# Nanobody design against a Nocardia RelE/ParE-family toxin

The target is a type II toxin-antitoxin system toxin of the RelE/ParE family from Nocardia, and the binder is a nanobody.

Target sequence: MRDTTAAKLVQFVGRPLDELRDFPAEAKDEAGHHIYLAQLGDTPPGSKAMPDIGRGVREIRIAENDGWFRVLYIAELKGRVWVLHCFQKKSNQIPKTAKDMGIKRYKLAVDEAKEL

Starting nanobody sequence: QVKLEESGGGSVQTGGSLRLTCAASGRTSNIKAMGWFRQAPGKEREFVSGISLRGELAGYADSVKGRFTISRDNAKNTVDLQMNSLKPEDTAIYYCAAELLPVLSESADAYDYWGQGTQVTVSS

Modelled complex:
Amino acid sequence: MRDTTAAKLVQFVGRPLDELRDFPAEAKDEAGHHIYLAQLGDTPPGSKAMPDIGRGVREIRIAENDGWFRVLYIAELKGRVWVLHCFQKKSNQIPKTAKDMGIKRYKLAVDEAKEL
Amino acid sequence: QVKLEESGGGSVQTGGSLRLTCAASGRTSNIKAMGWFRQAPGKEREFVSGISLRGELAGYADSVKGRFTISRDNAKNTVDLQMNSLKPEDTAIYYCAAELLPVLSESADAYDYWGQGTQVTVSS
């Protein structure tokens, strides 16, 4: 019988929990799997570093049903994975609004981490 | 609809042990993680421990690491919390919770179903 593996817990900063819940079912399940890998300390396949948003920030990238879905997160801060923003990408570039939201919530996550 | 039923609560002296069990019934196929929260009088509900039902990953609040162990029975949709080396500050109502998202979150907002709670009292 295998021992249960200890994982980093997830924190949602602001409203990305609601944003993730709004993903279509297949995108939501795939996003959850990638977040699960991050909780293990692994780098989700196909993810991209996002240093413009903040230190340790990465972008999970999901293609489902002609849609492009993204999750911005901090891979490691105070022993947690911090989910910042979940959104659908409608063009070749990250929307300015999504990048700005990521930056805003990155700053909130750093502040919240000080209380841990 | 999912129902969660806790059992195993009670009173114990400092240094003692208790084992809590949570049984899930109803439409349980969508449950992706289960966990335990606790609430002491006058305090906010706080995460204790959780376990992913996909990969058997466990997470623990810093205050219980090394003392509490979460485990599950794959066949029965039950989750146990073994609580060792209990302290008076562990006194609280313990709630089982179930999550439909496939993540292991410490935020109560992520949990979609809740049990009624079971009292754990640790005397000095």
């Amino acid at each position: 019988m295998r021992d249960t593996t200890a994982a980093k817990l997830v924190q949602f900063v602001g409203r990305p929990l609601d944003e993730l819940r709004d993903f279509p079912a297949e995108a939501k399940d795939e996003a959850g799997h990638h977040i699960y890998l991050a909780q293990l300390g692994d780098t989700p396949p196909g993810s991209k570093a996002m240093p413009d948003i903040g230190r340790g920030v990465r972008e999970i990238r999901i293609a489902e049903n002609d849609g492009w879905f993204r999750v911005l997160y901090i891979a490691e801060l105070k022993g947690r994975v911090w989910v910042l923003h979940c959104f659908q990408k409608k063009s070749n570039q990250i929307p300015k609004t999504a990048k700005d939201m990521g930056i805003k919530r990155y700053k909130l996550a750093v502040d919240e981490a000080k209380e841990l | 609809q999912v129902k969660l039923e806790e059992s195993g609560g009670g009173s114990v002296q400092t240094g003692g042990s208790l084992r809590l069990t949570c049984a899930a019934s109803g439409r349980t196929s969508n449950i992706k993680a289960m966990g335990w929260f606790r609430q002491a009088p006058g305090k906010e509900r706080e995460f204790v421990s959780g376990i992913s039902l996909r990969g058997e990953l466990a997470g623990y609040a810093d205050s219980v690491k090394g003392r509490f162990t979460i485990s599950r029975d794959n066949a029965k949709n039950t989750v146990d919390l073994q609580m060792n080396s209990l302290k008076p500050e562990d006194t609280a109502i313990y709630y089982c919770a179930a999550e439909l998202l496939p993540v292991l979150s410490e935020s109560a907002d992520a949990y979609d179903y809740w049990g009624q709670g079971t009292q754990v009292t640790v005397s000095s």

The structures are computed models, and every effect on binding described here comes from a calculated interface score, not from an experiment. Residues are numbered sequentially along each chain, not by an antibody scheme.

## Pro102Arg and Glu106Val

This mutant changed two CDR3 residues, Pro102 to Arg and Glu106 to Val, and was a better predicted binder than the starting design. Glu106 had formed a salt bridge with the target's Arg80 and a hydrogen bond to its Gln11. Val106 gave up both, yet still packed against the target's Leu9, Gln11 and Arg80 and kept its backbone pairing with Val10. Arg102 lay against the target's Tyr36, where Pro102 had touched Gly32. A nonpolar side chain probably suits the surface around Leu9, but the two changes were not separated. Both were carried forward in the new incumbent.

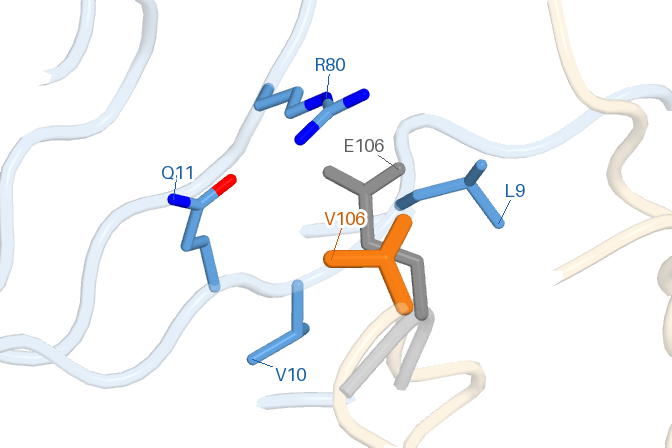
Glu106Val beside the target's Leu9, Val10, Gln11 and Arg80; the old side chain is gray, the new one orange and the target's residues blue. Each close-up shows one of several predicted models, with close polar atoms joined by dashes; a bond that most other predictions lack is treated as absent in the text.

## Ala110Phe

Changing Ala110 to Phe, late in CDR3, left the mutant about as good a predicted binder as the incumbent, which stayed in place. Ala110 had packed on the target's Leu17 and made a backbone hydrogen bond to Arg21. Phe110 kept Leu17 and added Phe12, but the bond to Arg21 disappeared. The larger aromatic surface may have offset that loss.

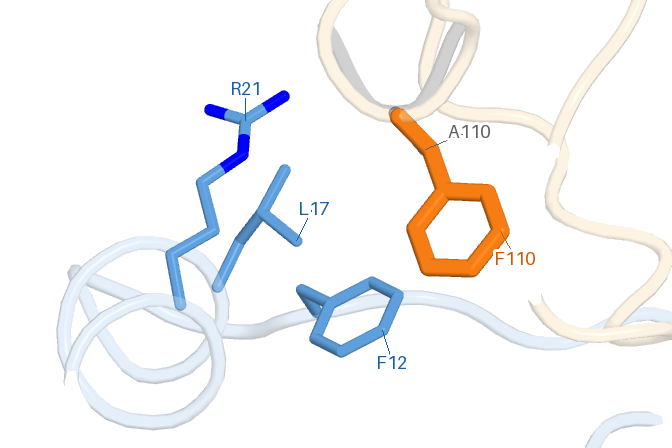
Ala110Phe with the target's Phe12, Leu17 and Arg21.

## Leu101Glu, Leu104Glu and Tyr111Lys

With Leu101 and Leu104 both changed to Glu and Tyr111 to Lys, the mutant was a far poorer predicted binder. In the incumbent, Leu101 packed on the target's helical Leu20 and Lys28, while the backbone of Leu104 bonded to Val10 and Gln39. Tyr111 only just reached Arg21. The model could no longer place the mutant reliably, so no new contacts can be read. Putting charge where two greasy leucines had been is a likely cause, though the changes came together. The incumbent stayed.

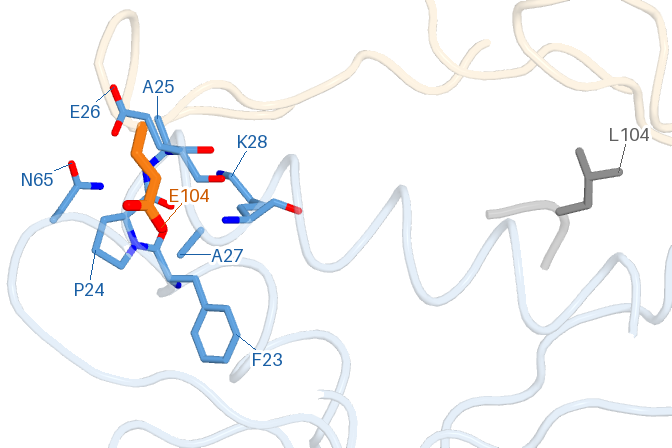
Leu104Glu laid onto the earlier design's pose, with the target's Phe23, Pro24, Ala25, Glu26, Ala27, Lys28 and Asn65.

## Gly55Ser, Ser105Tyr and Tyr111Glu

This mutant combined Gly55Ser in CDR2 with Ser105Tyr and Tyr111Glu in CDR3, and it too was a far poorer predicted binder. The small Ser105 side chain had hydrogen-bonded to the backbone of the target's Val10 and rested against Val10 and Phe12. Gly55 had made a backbone bond to Thr4, and Tyr111 had sat at the edge of Arg21. The binding pose was lost again. Tyrosine may simply be too large at position 105, but the other changes could have contributed. The incumbent was kept.

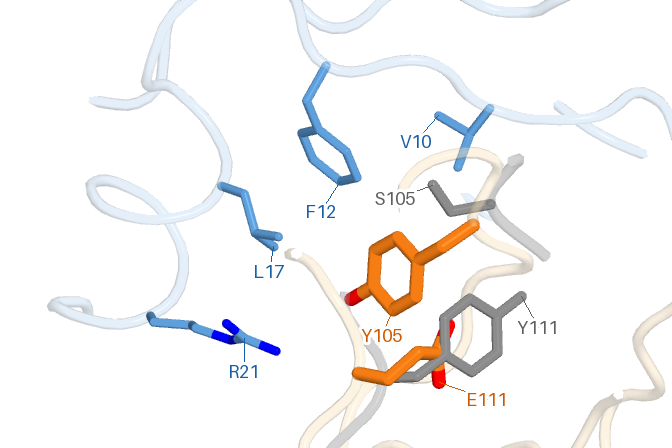
Ser105Tyr and Tyr111Glu with the target's Val10, Phe12, Leu17 and Arg21.

## Glu56Leu, Ala58Tyr and Leu104Tyr

Two CDR2 changes, Glu56Leu and Ala58Tyr, were joined to Leu104Tyr in CDR3, giving a far poorer predicted binder. All three positions had used their backbones: Glu56 with the target's Thr5, Ala58 with Thr5 and Ala7, and Leu104 with Val10 and Gln39. Glu56 also bonded to Tyr36. No dependable pose remained for the mutant. Bulky tyrosines where chains run close together may have been the problem. Nothing was carried forward.

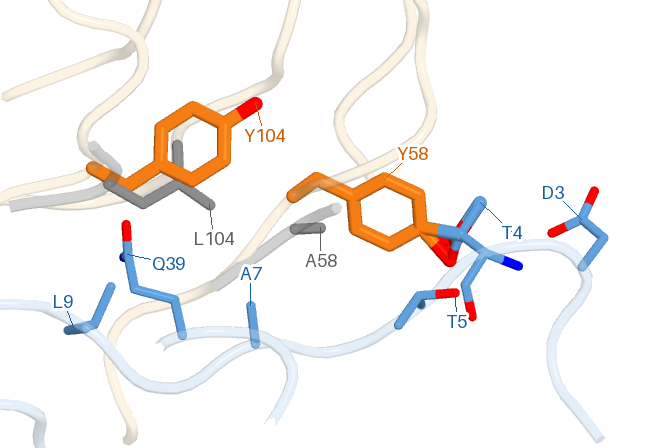
Ala58Tyr and Leu104Tyr with the target's Asp3, Thr4, Thr5, Ala7, Leu9 and Gln39.

## Ser107Asn

Changing Ser107 to Asn in CDR3 made a better predicted binder, and the mutant became the incumbent. Ser107 had come only marginally close to the target's Phe12. Asn107 packed on Phe12 and hydrogen-bonded through its side chain to that residue's backbone. The longer, polar side chain probably accounts for the gain, since this was the only change made.

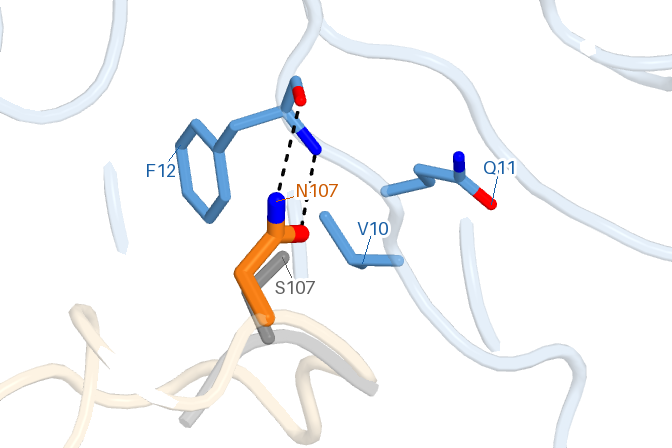
Ser107Asn with the target's Val10, Gln11 and Phe12.

## Gly59Arg, Leu101Asp and Leu104Ala

Gly59Arg in CDR2, together with Leu101Asp and Leu104Ala in CDR3, produced a far poorer predicted binder. Gly59 had only skimmed the target's Ala7 and Leu9. Leu101 had packed on Leu20 and Lys28, and Leu104 had held its backbone bonds to Val10 and Gln39. The mutant had no trustworthy pose. Loss of greasy bulk at both leucines is a plausible reason, though Gly59Arg cannot be excluded. The incumbent remained.

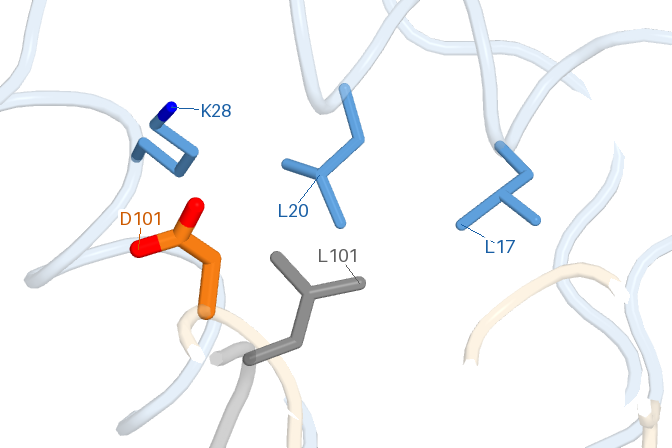
Leu101Asp laid onto the earlier design's pose, with the target's Leu17, Leu20 and Lys28.

## Glu56Pro, Arg102Pro and Ala110Phe

This mutant changed Glu56 to Pro, returned position 102 to its original Pro, and brought in Phe at 110; it was a better predicted binder and became the incumbent. Pro56 lost Glu56's bond to the target's Tyr36 but packed on Thr4 and kept the backbone pairing with Thr5. Arg102 had formed a salt bridge with Asp29, which Pro102 exchanged for packing on Tyr36 while staying against Gly32. Phe110 reached Phe12 and Leu17, this time keeping its backbone bond to Arg21. More nonpolar contact may have outweighed the lost polar bonds, but no single change can be credited.

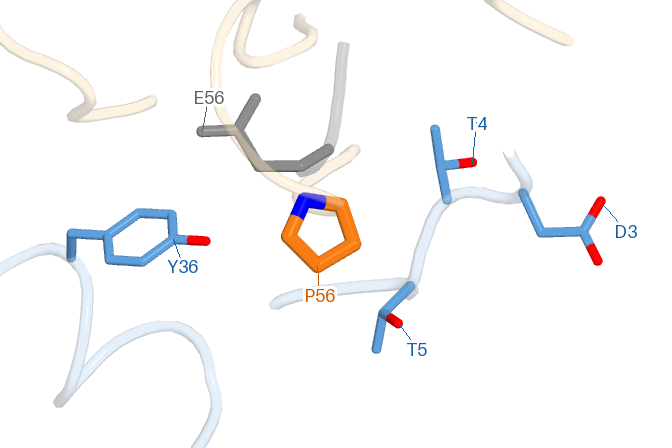
Glu56Pro with the target's Asp3, Thr4, Thr5 and Tyr36.

## Val103Arg and Asn107Pro

Val103Arg and Asn107Pro, both in CDR3, made a far poorer predicted binder. Val103 had packed among the target's Val10, Gly32 and Ile35; Arg103 kept only Ile35. Pro107 still touched Phe12 but lost the side-chain bond to its backbone. Nearby, the Leu104 bond to Gln39 and the Ser105 bond to Val10 also vanished. A long charged side chain probably fits poorly in this nonpolar spot, although the two changes were made together. The incumbent stayed.

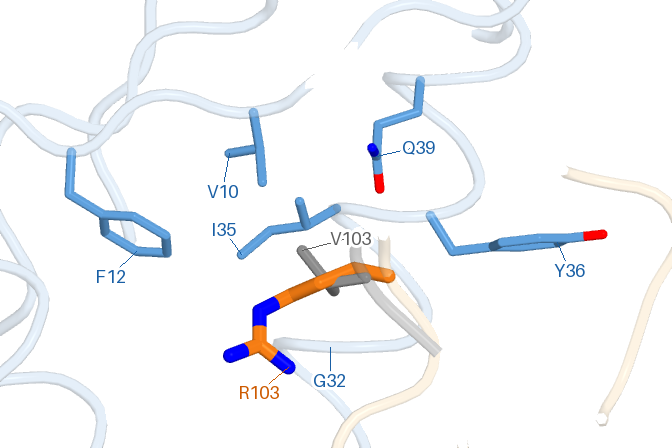
Val103Arg with the target's Val10, Phe12, Gly32, Ile35, Tyr36 and Gln39.

## Pro102Leu, Val103Gln and Ser105Phe

Three neighboring CDR3 changes, Pro102Leu, Val103Gln and Ser105Phe, gave another far poorer predicted binder. Leu102 moved onto the target's Phe12, Leu20 and Ile35, away from Gly32 and Tyr36. Gln103 lost Val103's packing and made a backbone bond to Gln39, while Leu104 lost its own bond there. Phe105 could not replace the hydrogen bond from Ser105 to the backbone of Val10, which likely hurt because phenylalanine has no polar group in its side chain. The changes were not tested apart, and none was kept.

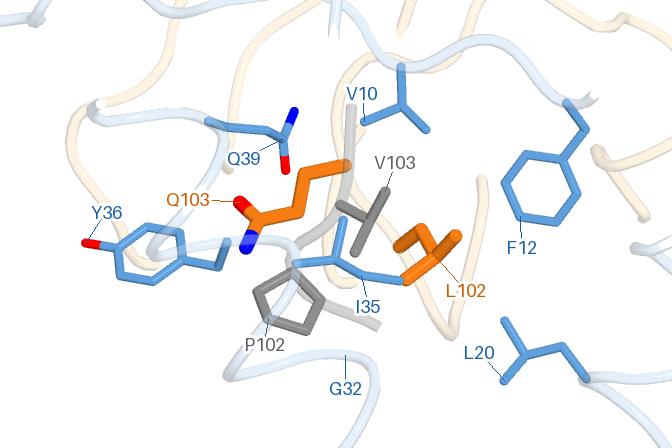
Val103Gln and Pro102Leu with the target's Val10, Phe12, Leu20, Gly32, Ile35, Tyr36 and Gln39.

## Val103Ile

With Val103 changed to Ile, the mutant matched the incumbent as a predicted binder and did not replace it. Ile103 packed on the same target residues as Val103: Val10, Gly32 and Ile35. Only Phe110's backbone bond to Arg21 was lost. The two side chains are alike in character and close in size, which probably explains the small effect.

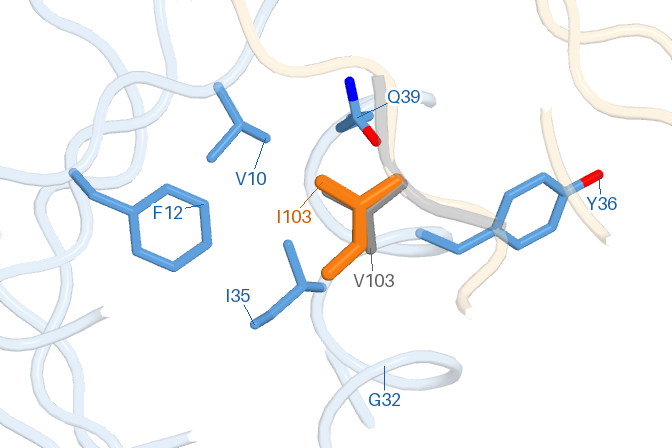
Val103Ile with the target's Val10, Phe12, Gly32, Ile35, Tyr36 and Gln39.

## Met34Val, Gly55Leu and Asp109Glu

Combining Met34Val in CDR1, Gly55Leu in CDR2 and Asp109Glu in CDR3 gave a far poorer predicted binder. The contacts do not explain why. Met34 had no steady contact with the target, and neither did Val34. Leu55 packed on the target's Tyr36, which Gly55 had scarcely reached. Glu109 kept Asp109's packing on Leu17 and its backbone bond to Arg21. The incumbent was retained.

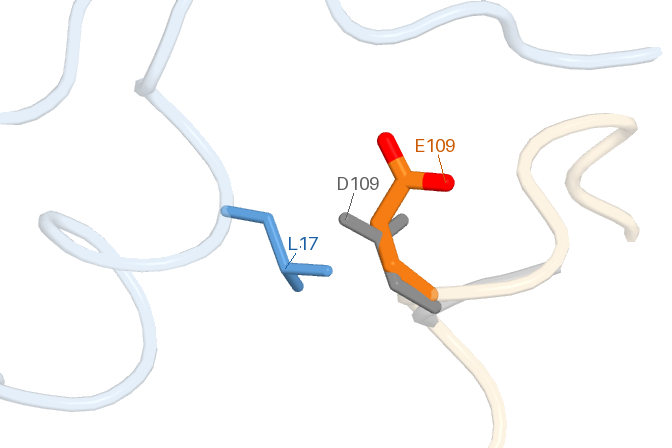
Asp109Glu with the target's Leu17.

## Leu57Val and Leu104Ile

Leu57Val in CDR2 and Leu104Ile in CDR3 together made a better predicted binder, which became the incumbent. Val57 let go of the target's Tyr36 and Gln39, kept Ala7 and Leu40, and gained Thr5. Ile104 preserved the backbone bonds to Val10 and Gln39. Elsewhere, Ser52 and Arg54 now packed on Tyr36, and Arg54 bonded to His33. The smaller Val57 may have left room for them, but the share of each change is unknown.

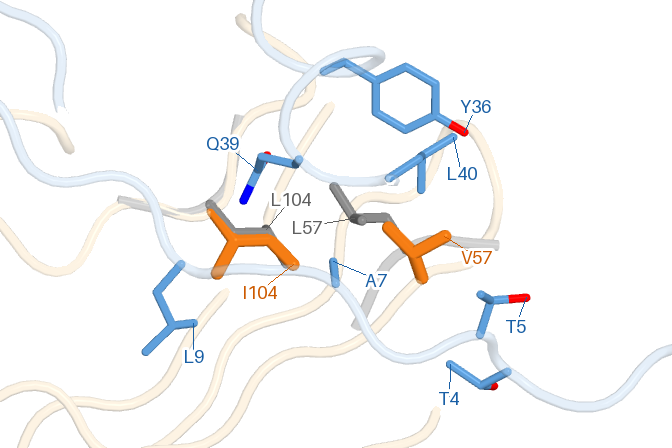
Leu57Val and Leu104Ile with the target's Thr4, Thr5, Ala7, Leu9, Tyr36, Gln39 and Leu40.

## Ala58Leu and Asp109Leu

Ala58Leu in CDR2 and Asp109Leu in CDR3 yielded a poorer predicted binder. Leu58 kept its backbone pairing with the target's Ala7 but lost that with Thr5. Leu109 retained the backbone bond to Arg21 while losing contact with Leu17. Extra bulk at position 58 may have disturbed the pairing, though Asp109Leu could also be to blame. The incumbent stayed.

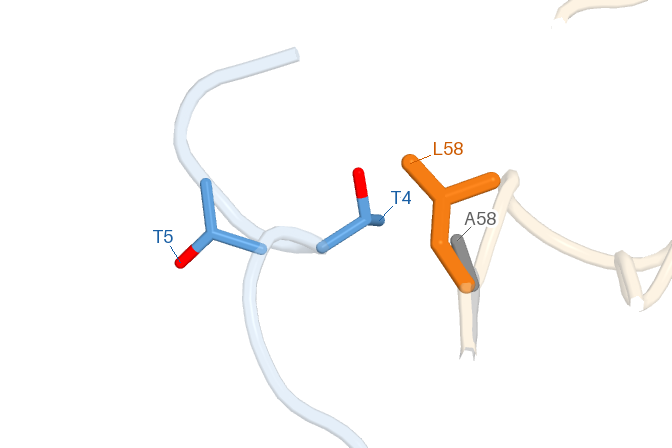
Ala58Leu with the target's Thr4 and Thr5.

## Ala58Thr and Ile104Val

Ala58Thr was paired with Ile104Val, and the mutant was a poorer predicted binder. Thr58 lost the backbone bonds to the target's Thr5 and Ala7, whereas Val104 kept those to Val10 and Gln39. Ser52 and Arg54 also came away from Tyr36, and Arg54 lost His33. The missing bonds probably mattered, but the contacts cannot show which change caused the drop. Neither was adopted.

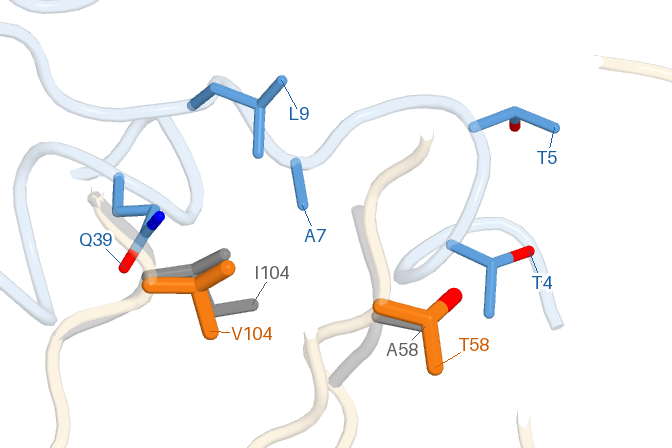
Ile104Val and Ala58Thr with the target's Thr4, Thr5, Ala7, Leu9 and Gln39.

## Gly55Leu, Val57Gly and Ala58Thr

Gly55Leu, Val57Gly and Ala58Thr, all in CDR2, left the mutant level with the incumbent as a predicted binder, so the incumbent was kept. Leu55 packed on the target's Tyr36. Gly57 lost Val57's packing on Thr5, Ala7 and Leu40 but made a backbone bond to Asp3. Thr58 this time kept the pairing with Thr5 and Ala7 and added a side-chain bond to the backbone of Thr5. Arg72 gained a salt bridge with Asp3, while Ser52 and Arg54 lost their contacts with Tyr36 and His33. The gains and losses may have roughly canceled.

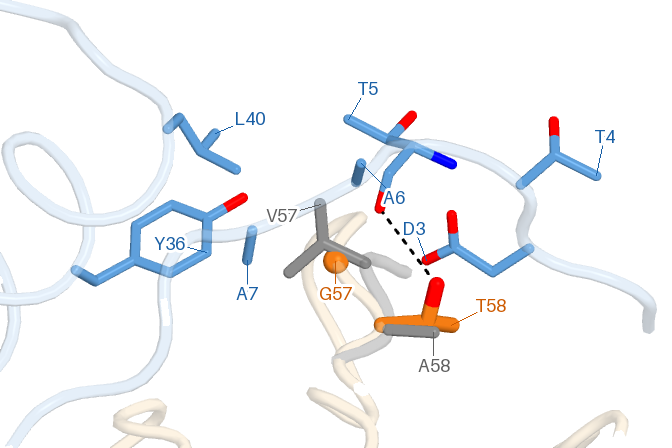
Ala58Thr and Val57Gly with the target's Asp3, Thr4, Thr5, Ala6, Ala7, Tyr36 and Leu40.

## The best design

The overall best was the Leu57Val and Leu104Ile mutant, a far better predicted binder than the starting design. It differed from the start by Glu56Pro, Leu57Val, Leu104Ile, Glu106Val, Ser107Asn and Ala110Phe.

Final nanobody sequence: QVKLEESGGGSVQTGGSLRLTCAASGRTSNIKAMGWFRQAPGKEREFVSGISLRGPVAGYADSVKGRFTISRDNAKNTVDLQMNSLKPEDTAIYYCAAELLPVISVNADFYDYWGQGTQVTVSS

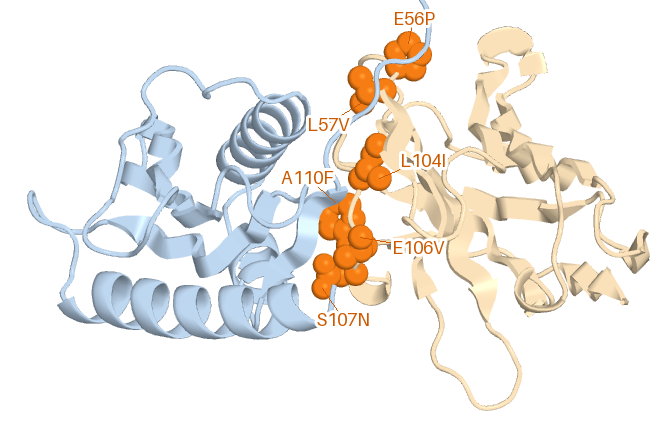
The whole final complex, with the target pale blue, the binder pale orange and the side chains that differ from the start as orange spheres.

## What this target wants from a binder

The predictions favored a CDR3 that runs along the target's strand from Leu9 to Phe12, bonding to its backbone and covering its nonpolar side chains. Position 103 wanted a compact greasy residue: Val and Ile were equivalent, while Arg and Gln appeared only in far poorer combinations. Position 104 seemed to want Leu or Ile; Val kept the contacts but came in a poorer pair, and Glu, Tyr and Ala each came in mutants that lost their pose. Leu was the safe choice at 101, where acidic residues accompanied failure.

Polar groups paid off where they met the strand's backbone. Asn at 107 has the clearest support, having been tested alone. Ser at 105 is worth keeping, since Tyr and Phe both came in far poorer mutants. Val at 106 and Pro at 102 belonged to the best design, but neither was isolated, and Arg at 102 was also tolerated. Phe at 110 was neutral alone.

In CDR2, small residues were favored beside Thr5 and Ala7. Ala at 58 looked safest: Thr gave mixed results, and Leu and Tyr came with losses. Val at 57 and Pro at 56 served the best design, without separate proof. Asp109 is best left alone, as both replacements came in poorer mutants, though other changes were present each time. Above all, the predictions advise against placing charge or large aromatic rings at the tightly packed center of CDR3.